User: The target is a DUF6504 domain-containing protein from a Bacillota bacterium, possibly just one domain of it. Where does my minibinder sit?

Target: MVEKIDEPVDVMAAFFGGRLVPRLFKWHGRRYAVKEVTSMWTDLEGQFRRYFYAVTTDAPNLYELVFSTKDLRWLLIKIYFD

Starting binder: QIIKFDKEFVRALIEEAAKAKIKELYIIKEDPSDLSDKEFKEIVEKMNKKGRDKDVLFIFIPKDEDKEFQRETIEAAKEVIREARKQ

Modelled complex:
């Protein structure tokens, strides 16, 4: 059901109206268009906030992404399979 | 108006921003190994100062060499710009 990935991914994101939203990411040569952010939460890593996103895409699974304000990098941390 | 962008990658985004009358468009291509602490702090400061402004949009584009992915990121960014106009 759930696979832990913890790998860097390339993400196109937009920051508008005080919200950062991922729109497109690439993992293992495949591109994923974000359809919906179903959940969003944050934590702190030291003084730097991390933003977590559970997203649906044009693929069947749910993807969990994190953005770190420490280094402006994205990770794919989990895939939820049905 | 546009304050910071990567010209090679962003010509089409500039055109869409002009159509949408976005006053400031920031396009950030980031490789953490290339950032100084000063550059990073400047980006964060601008986001904190201007990030709630309806006329200001930040787009973060990964440094990926895949031409197809680059095209898709540009198209997704155009869509974001068009959506911002509707707000």
């Amino acid at each position: 059901m759930v696979e832990k990935i913890d790998e860097p991914v390339d993400v196109m994101a937009a920051f508008f109206g005080g919200r950062l939203v991922p729109r497109l990411f690439k993992w293992h040569g495949r591109r994923y268009a974000v359809k919906e952010v179903t959940s969003m939460w944050t934590d702190l890593e030291g003084q730097f906030r991390r933003y977590f996103y559970a997203v649906t895409t044009d693929a069947p699974n749910l993807y969990e992404l994190v953005f770190s304000t420490k280094d402006l990098r994205w990770l794919l941390i989990k895939i939820y399979f049905d | 108006q546009i304050i910071k962008f990567d010209k090679e990658f962003v010509r089409a985004l500039i055109e869409e921003a002009a159509k949408a009358k976005i006053k400031e468009l920031y396009i950030i291509k980031e490789d953490p190994s290339d950032l100084s602490d000063k550059e990073f702090k400047e980006i964060v400061e601008k986001m904190n100062k201007k990030g709630r402004d309806k006329d200001v949009l930040f787009i973060f584009i990964p440094k990926d060499e895949d031409k197809e992915f680059q095209r898709e990121t540009i198209e997704a960014a155009k869509e974001v710009i068009r959506e911002a106009r509707k707000q």

Reply: It lies along the target's strand residues from D10 to F16, pairing backbone with A13 and F15. Around them are the target's L20, L24 and L72, and the positively charged R23, K26 and R31. Every structure here, and every gain, loss or tie, is a computational estimate rather than a measurement.

User: Would you expect E to S at position 30, with S to D at position 33, to help the binder engage the target?

Reply: Yes, it should help. Neither binder loop residue has a steady target contact beforehand. Now S30 grazes the target's V11, and D33 forms a salt bridge with its R73. That charge pairing is a plausible cause, though the replacements come together. Both carry forward into the incumbent, the best design so far.

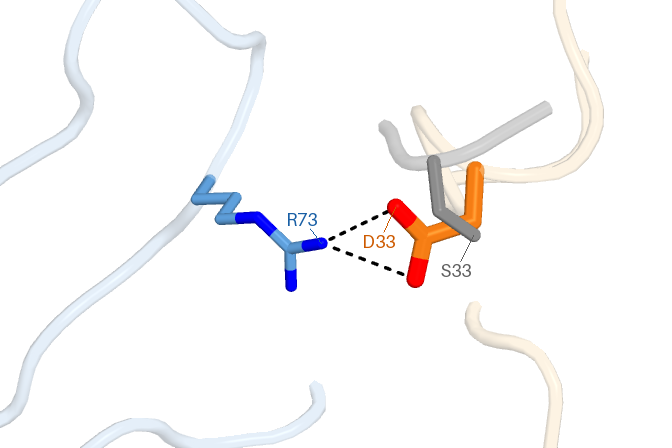
S to D at position 33 beside the target's R73, with the old side chain gray, the new one orange and target residues blue. These views use one predicted model apiece and draw its polar contacts as dashes; the description keeps to bonds found in a majority of the models.

User: Is A to L at position 76 predicted to strengthen or weaken binding?

Reply: Neither; predicted binding stays about the same. In the binder's third helix, alanine rests on the target's M12, and the longer leucine also reaches R23 and L24. The extra contact brings no clear benefit, so the incumbent stays.

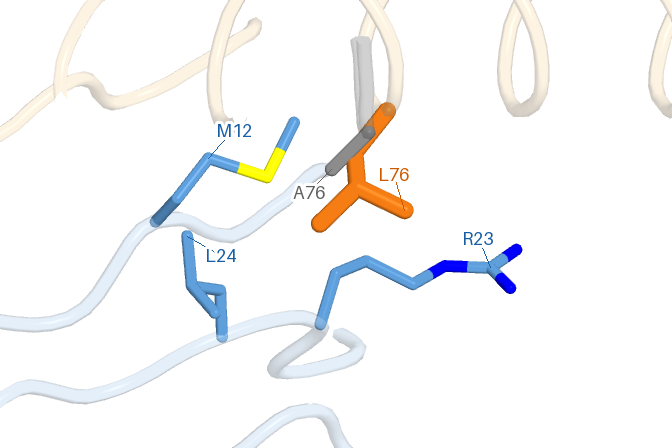
A to L at position 76, with the target's M12, R23 and L24.

User: Assuming E to A at position 68 were built, would it beat the incumbent?

Reply: Probably not; they are predicted to be even. The binder's loop glutamate lies against the target's R31 in a salt bridge, while alanine hardly reaches it. That bridge seems dispensable, and the incumbent is unchanged.

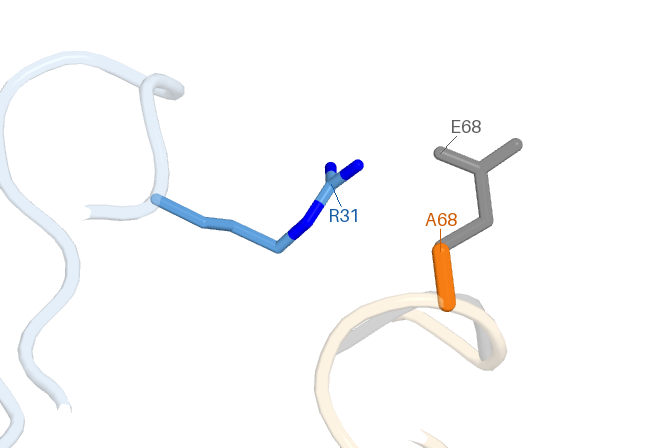
E to A at position 68, with the target's R31.

User: Is binding preserved with T to D at position 73?

Reply: Preserved and improved, the prediction says. This third-helix position trades threonine's contact with the target's M12 for salt bridges to K26 and R31. The binder's I59, A77 and V80 pick up M12, and its D64 leaves the target's like-charged D10 and loses contact with K26. An acid probably suits this positive patch, and the repacking may contribute. D73 joins the incumbent.

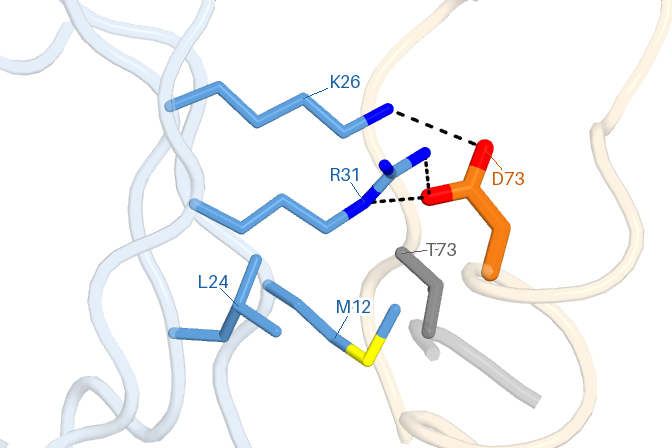
T to D at position 73, with the target's M12, L24, K26 and R31.

User: Quick sanity check on F to M at position 58 with A to I at position 77: gain, loss, or wash?

Reply: A predicted loss. On the binder's second strand, methionine keeps phenylalanine's backbone hydrogen bonding and side-chain contact with the target's F15. In the third helix, isoleucine meets M12 as alanine does. The binder's F60 shifts its packing from A13 to F15, and V80 leaves M12. Losing the ring or crowding M12 could be responsible. Neither replacement is kept.

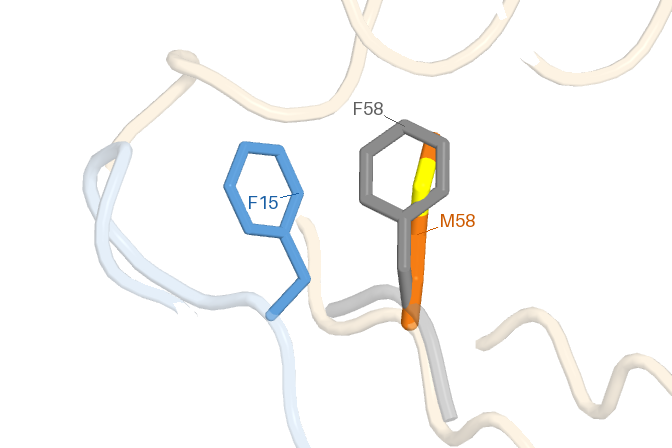
F to M at position 58, with the target's F15.

User: Would you expect D to Y at position 53, with K to G at position 63, to help?

Reply: No, it should hinder engagement severely. In the binder's loops, D53 has no steady target contact and K63 only brushes the target's D10. The variant has no reliable modelled placement, and those sparse contacts don't explain why. The incumbent stands.

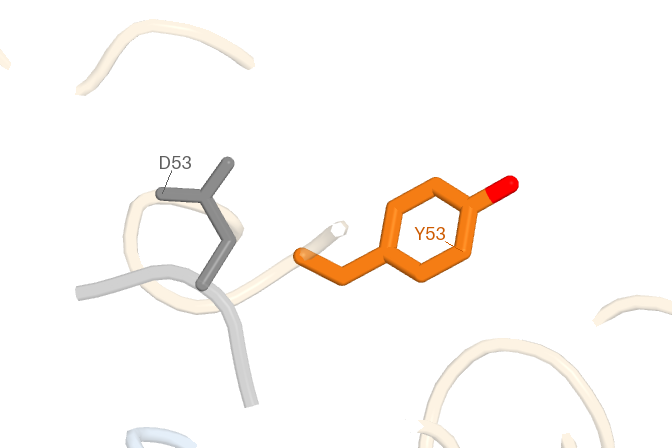
D to Y at position 53, laid onto the earlier design's pose, with no target residue close enough to draw.

User: Is R to N at position 52, with V to I at position 56, predicted to strengthen or weaken binding?

Reply: Predicted to weaken it greatly. The binder's loop residue R52 skims the target's G17 and G18, and its strand residue V56 skims F15 and F16. The variant cannot be placed with confidence. The replacements might disturb the approach to the pairing strand, but that is conjecture. Both are dropped.

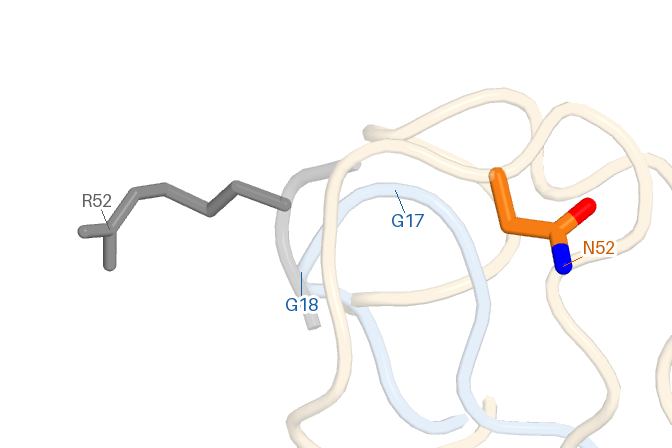
R to N at position 52, laid onto the earlier design's pose, with the target's G17 and G18.

User: Would a variant with R to M at position 52 and F to E at position 58 beat the incumbent?

Reply: Probably not; it is predicted to fall far short. Again no dependable binding arrangement emerges. Glutamate would put a charge where the binder's F58 meets the target's nonpolar F15, which is likely costly, but losing R52 near the target's glycines may also matter. The incumbent remains.

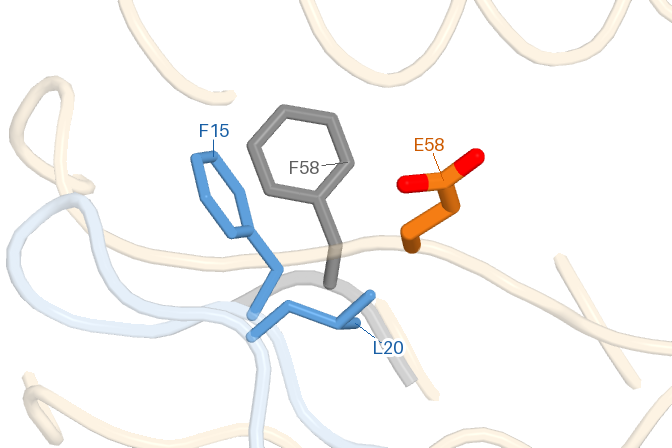
F to E at position 58, laid onto the earlier design's pose, with the target's F15 and L20.

User: Is binding preserved with F to K at position 40 and A to L at position 76?

Reply: Preserved and improved, as modelled. In the binder's second helix, lysine keeps phenylalanine's contact with the target's L72 and adds D71, despite nearing the positive R73. The binder's I43 also gains L72. Leucine extends alanine's contact from the target's M12 to L24, while the binder's I59 and V80 leave M12. Leucine alone was neutral earlier, but that was before D73, so the credit can't simply go to lysine. Both enter the incumbent.

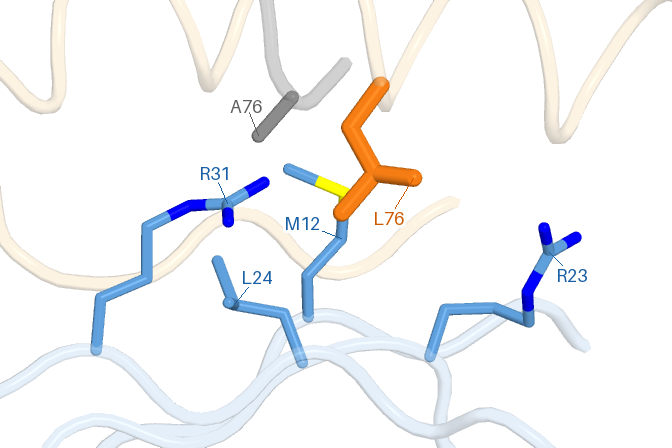
A to L at position 76, with the target's M12, R23, L24 and R31.

User: F to H at position 58 with A to V at position 77: gain, loss, or wash?

Reply: A large predicted loss. Histidine retains the backbone pairing with the target's F15 but loses the side-chain packing, and the binder's F60 comes away from L20. Valine, like alanine, touches M12. A smaller, more polar ring may cover this greasy patch poorly, though valine could share the blame. Neither is adopted.

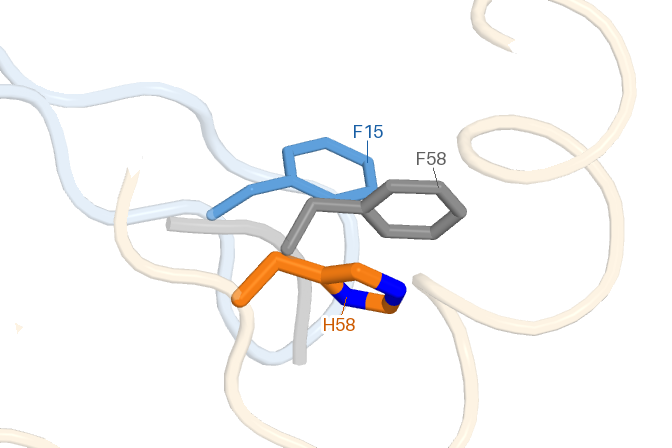
F to H at position 58, with the target's F15.

User: Would you expect K to F at position 54, with P to M at position 62, to help?

Reply: No, it should hinder engagement badly. Both sit in binder loops. Phenylalanine settles against the target's F16 and G17, where lysine only grazes F16. Methionine keeps proline's contacts with D10, V11 and K26 but swaps M12 for L24. The binder's F60 also loses L20, and I61 loses M12. Proline's rigidity may hold the end of the strand in place. The incumbent stays.

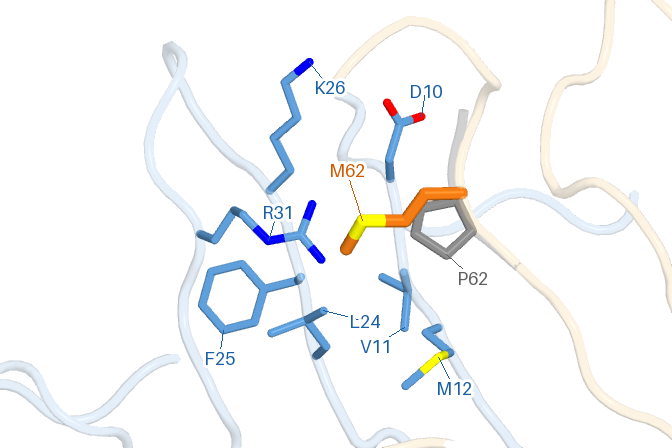
P to M at position 62, with the target's D10, V11, M12, L24, F25, K26 and R31.

User: Does L to V at position 57, with F to L at position 58, strengthen or weaken predicted binding?

Reply: It is predicted to weaken it sharply. The binder's strand residue L57 rests on the target's F16, whereas the shorter valine only skims A14, F15 and F16. Leucine at 58 keeps the pairing and packing with F15, but the binder's R85 loses F16. Thinner coverage of these target rings is a likely cause. Both are discarded.

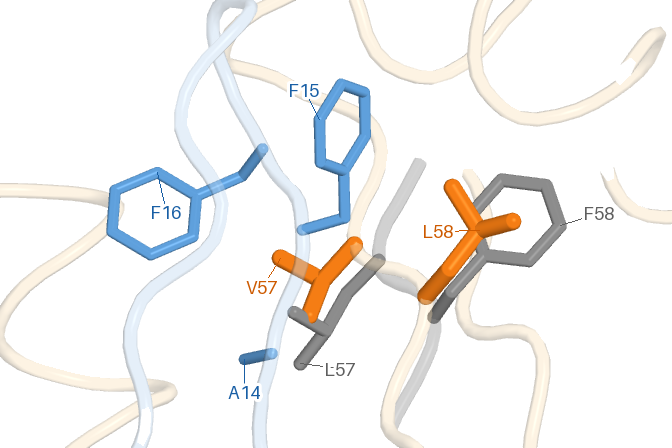
L to V at position 57 and F to L at position 58, with the target's A14, F15 and F16.

User: Would L to Q at position 57, I to M at position 61 and A to T at position 84 together beat the incumbent?

Reply: Probably not; the prediction puts them far behind. Polar glutamine gives up leucine's snug contact with the target's F16, and the binder's R85 again leaves that ring. Methionine on the strand still meets the target's M12, and threonine in the third helix still meets F16. Poorer burial of F16 may again be the trouble, though no replacement is isolated. None carries forward.

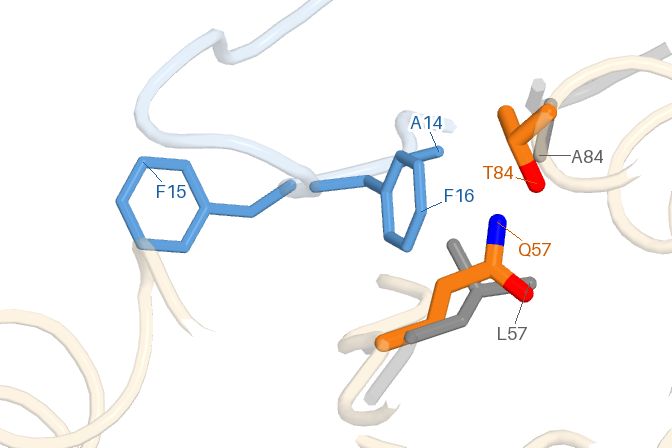
L to Q at position 57 and A to T at position 84, with the target's A14, F15 and F16.

User: Is binding preserved with R to E at position 85?

Reply: No, predicted binding is reduced. Late in the binder's third helix, arginine lies against the target's F16, while glutamate makes no steady contact. A new salt bridge from the binder's E83 to the target's R23 doesn't make up the difference. Arginine's length and positive charge probably suit an aromatic face, and the incumbent keeps it.

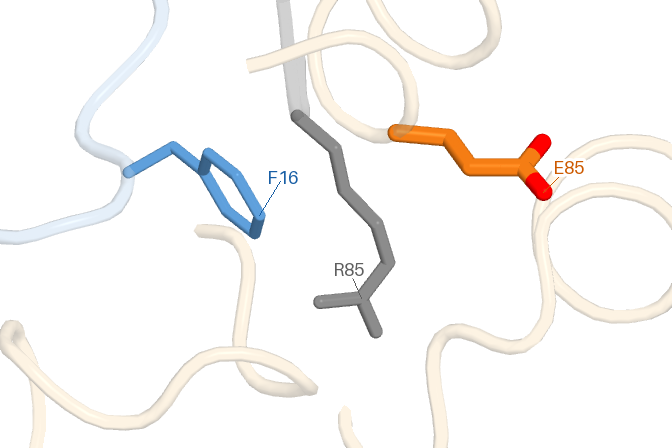
R to E at position 85, with the target's F16.

User: Quick check on F to I at position 58 with F to W at position 69: gain, loss, or wash?

Reply: A loss, by prediction. Isoleucine keeps the pairing and packing with the target's F15. At loop position 69, phenylalanine lies on the target's K26, R30 and R31, but tryptophan moves to M12 and L24. The binder's I61 loses M12 and R85 loses F16, so the bulkier ring may displace useful packing, although isoleucine could also be responsible. The incumbent holds.

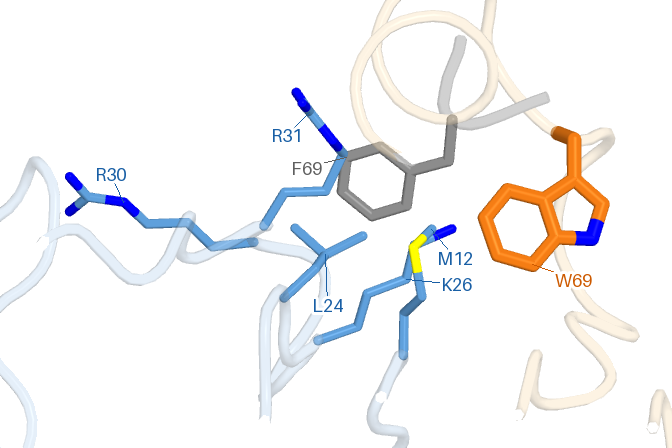
F to W at position 69, with the target's M12, L24, K26, R30 and R31.

User: Would you expect V to L at position 44, I to V at position 74 and A to V at position 84 to help?

Reply: Yes, they should help. In the binder's second helix, leucine keeps valine's contact with the target's L72 and adds T69. In the third, position 74 has no steady target contact either way, and V84 meets F16 as alanine does. The binder's K40 leaves the target's D71 and like-charged R73, though its D31 nears the target's acidic D10. Fuller nonpolar packing may explain the gain. All three join the incumbent.

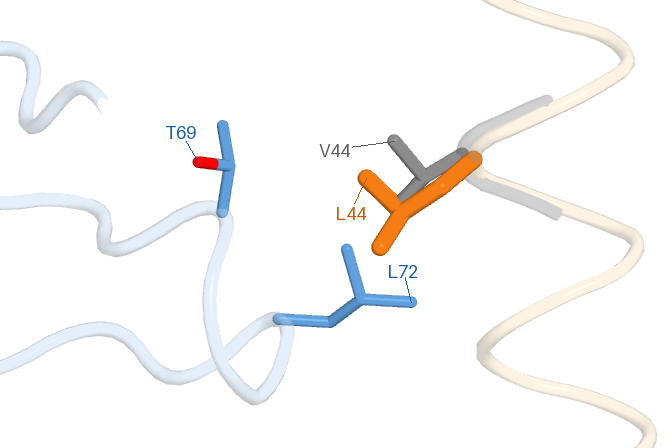
V to L at position 44, with the target's T69 and L72.

User: Are I to V at position 43, F to Y at position 58 and L to W at position 76 predicted to strengthen or weaken binding?

Reply: Predicted to weaken it greatly. Valine still touches the target's L72, and tyrosine still pairs with and packs against F15. Tryptophan keeps leucine's M12 and L24 contacts but loses R23. Elsewhere, the binder's S30 and G51 lose hydrogen bonds to the target's V11 and G17, and D73 loses its bridge to K26. Added bulk may shift the whole interface. The incumbent is retained.

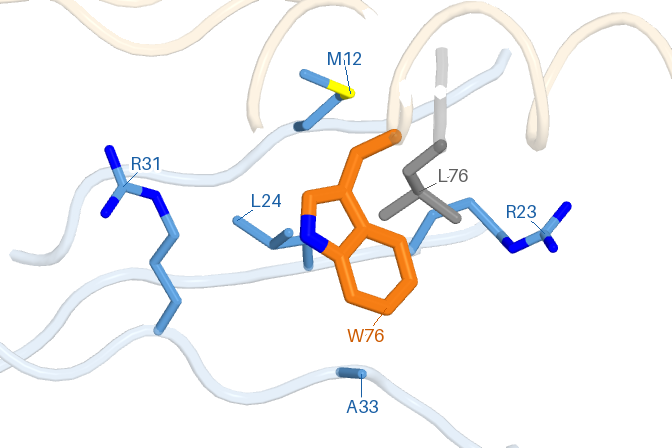
L to W at position 76, with the target's M12, R23, L24, R31 and A33.

User: Which design is best overall?

Reply: The incumbent carrying S30, D33, K40, L44, D73, V74, L76 and V84. It has a confidently modelled interface and is predicted to bind far better than the start.

Its sequence: QIIKFDKEFVRALIEEAAKAKIKELYIIKSDPDDLSDKEKKEILEKMNKKGRDKDVLFIFIPKDEDKEFQREDVELAKEVIREVRKQ

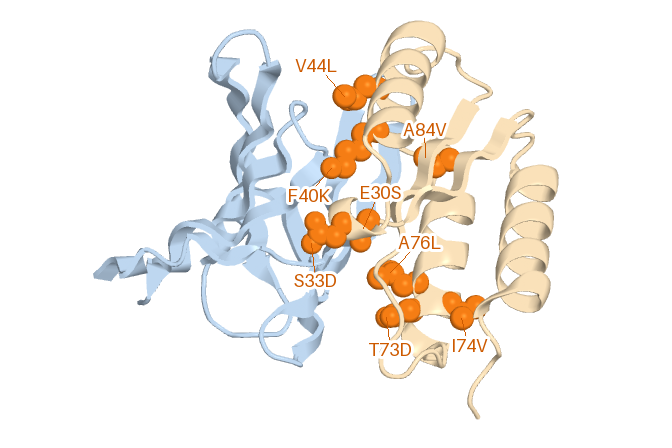
The whole final complex, with the target pale blue, the binder pale orange and side chains that differ from the start as orange spheres.

User: What does this target want from a binder?

Reply: The predictions favor a strand that pairs with the target's A13 and F15 through the binder's F60 and F58, with P62 at its end. Every variant replacing F58 fares worse, although each carries other replacements too. The target's F16 appears to want cover from the binder's nonpolar L57 and V84 and the long R85. Moderately sized nonpolar residues suit the target's M12 and L24, met by the binder's L76, and its L72, met by I43 and L44.

At the edges, the predictions favor acids: the binder's D73 facing the target's K26 and R31, and, less certainly, D33 facing its R73. They argue against glutamate at binder position 85 and, from combined replacements only, against shorter or polar residues at 57 and 58, tryptophan at 69 or 76, and loss of P62.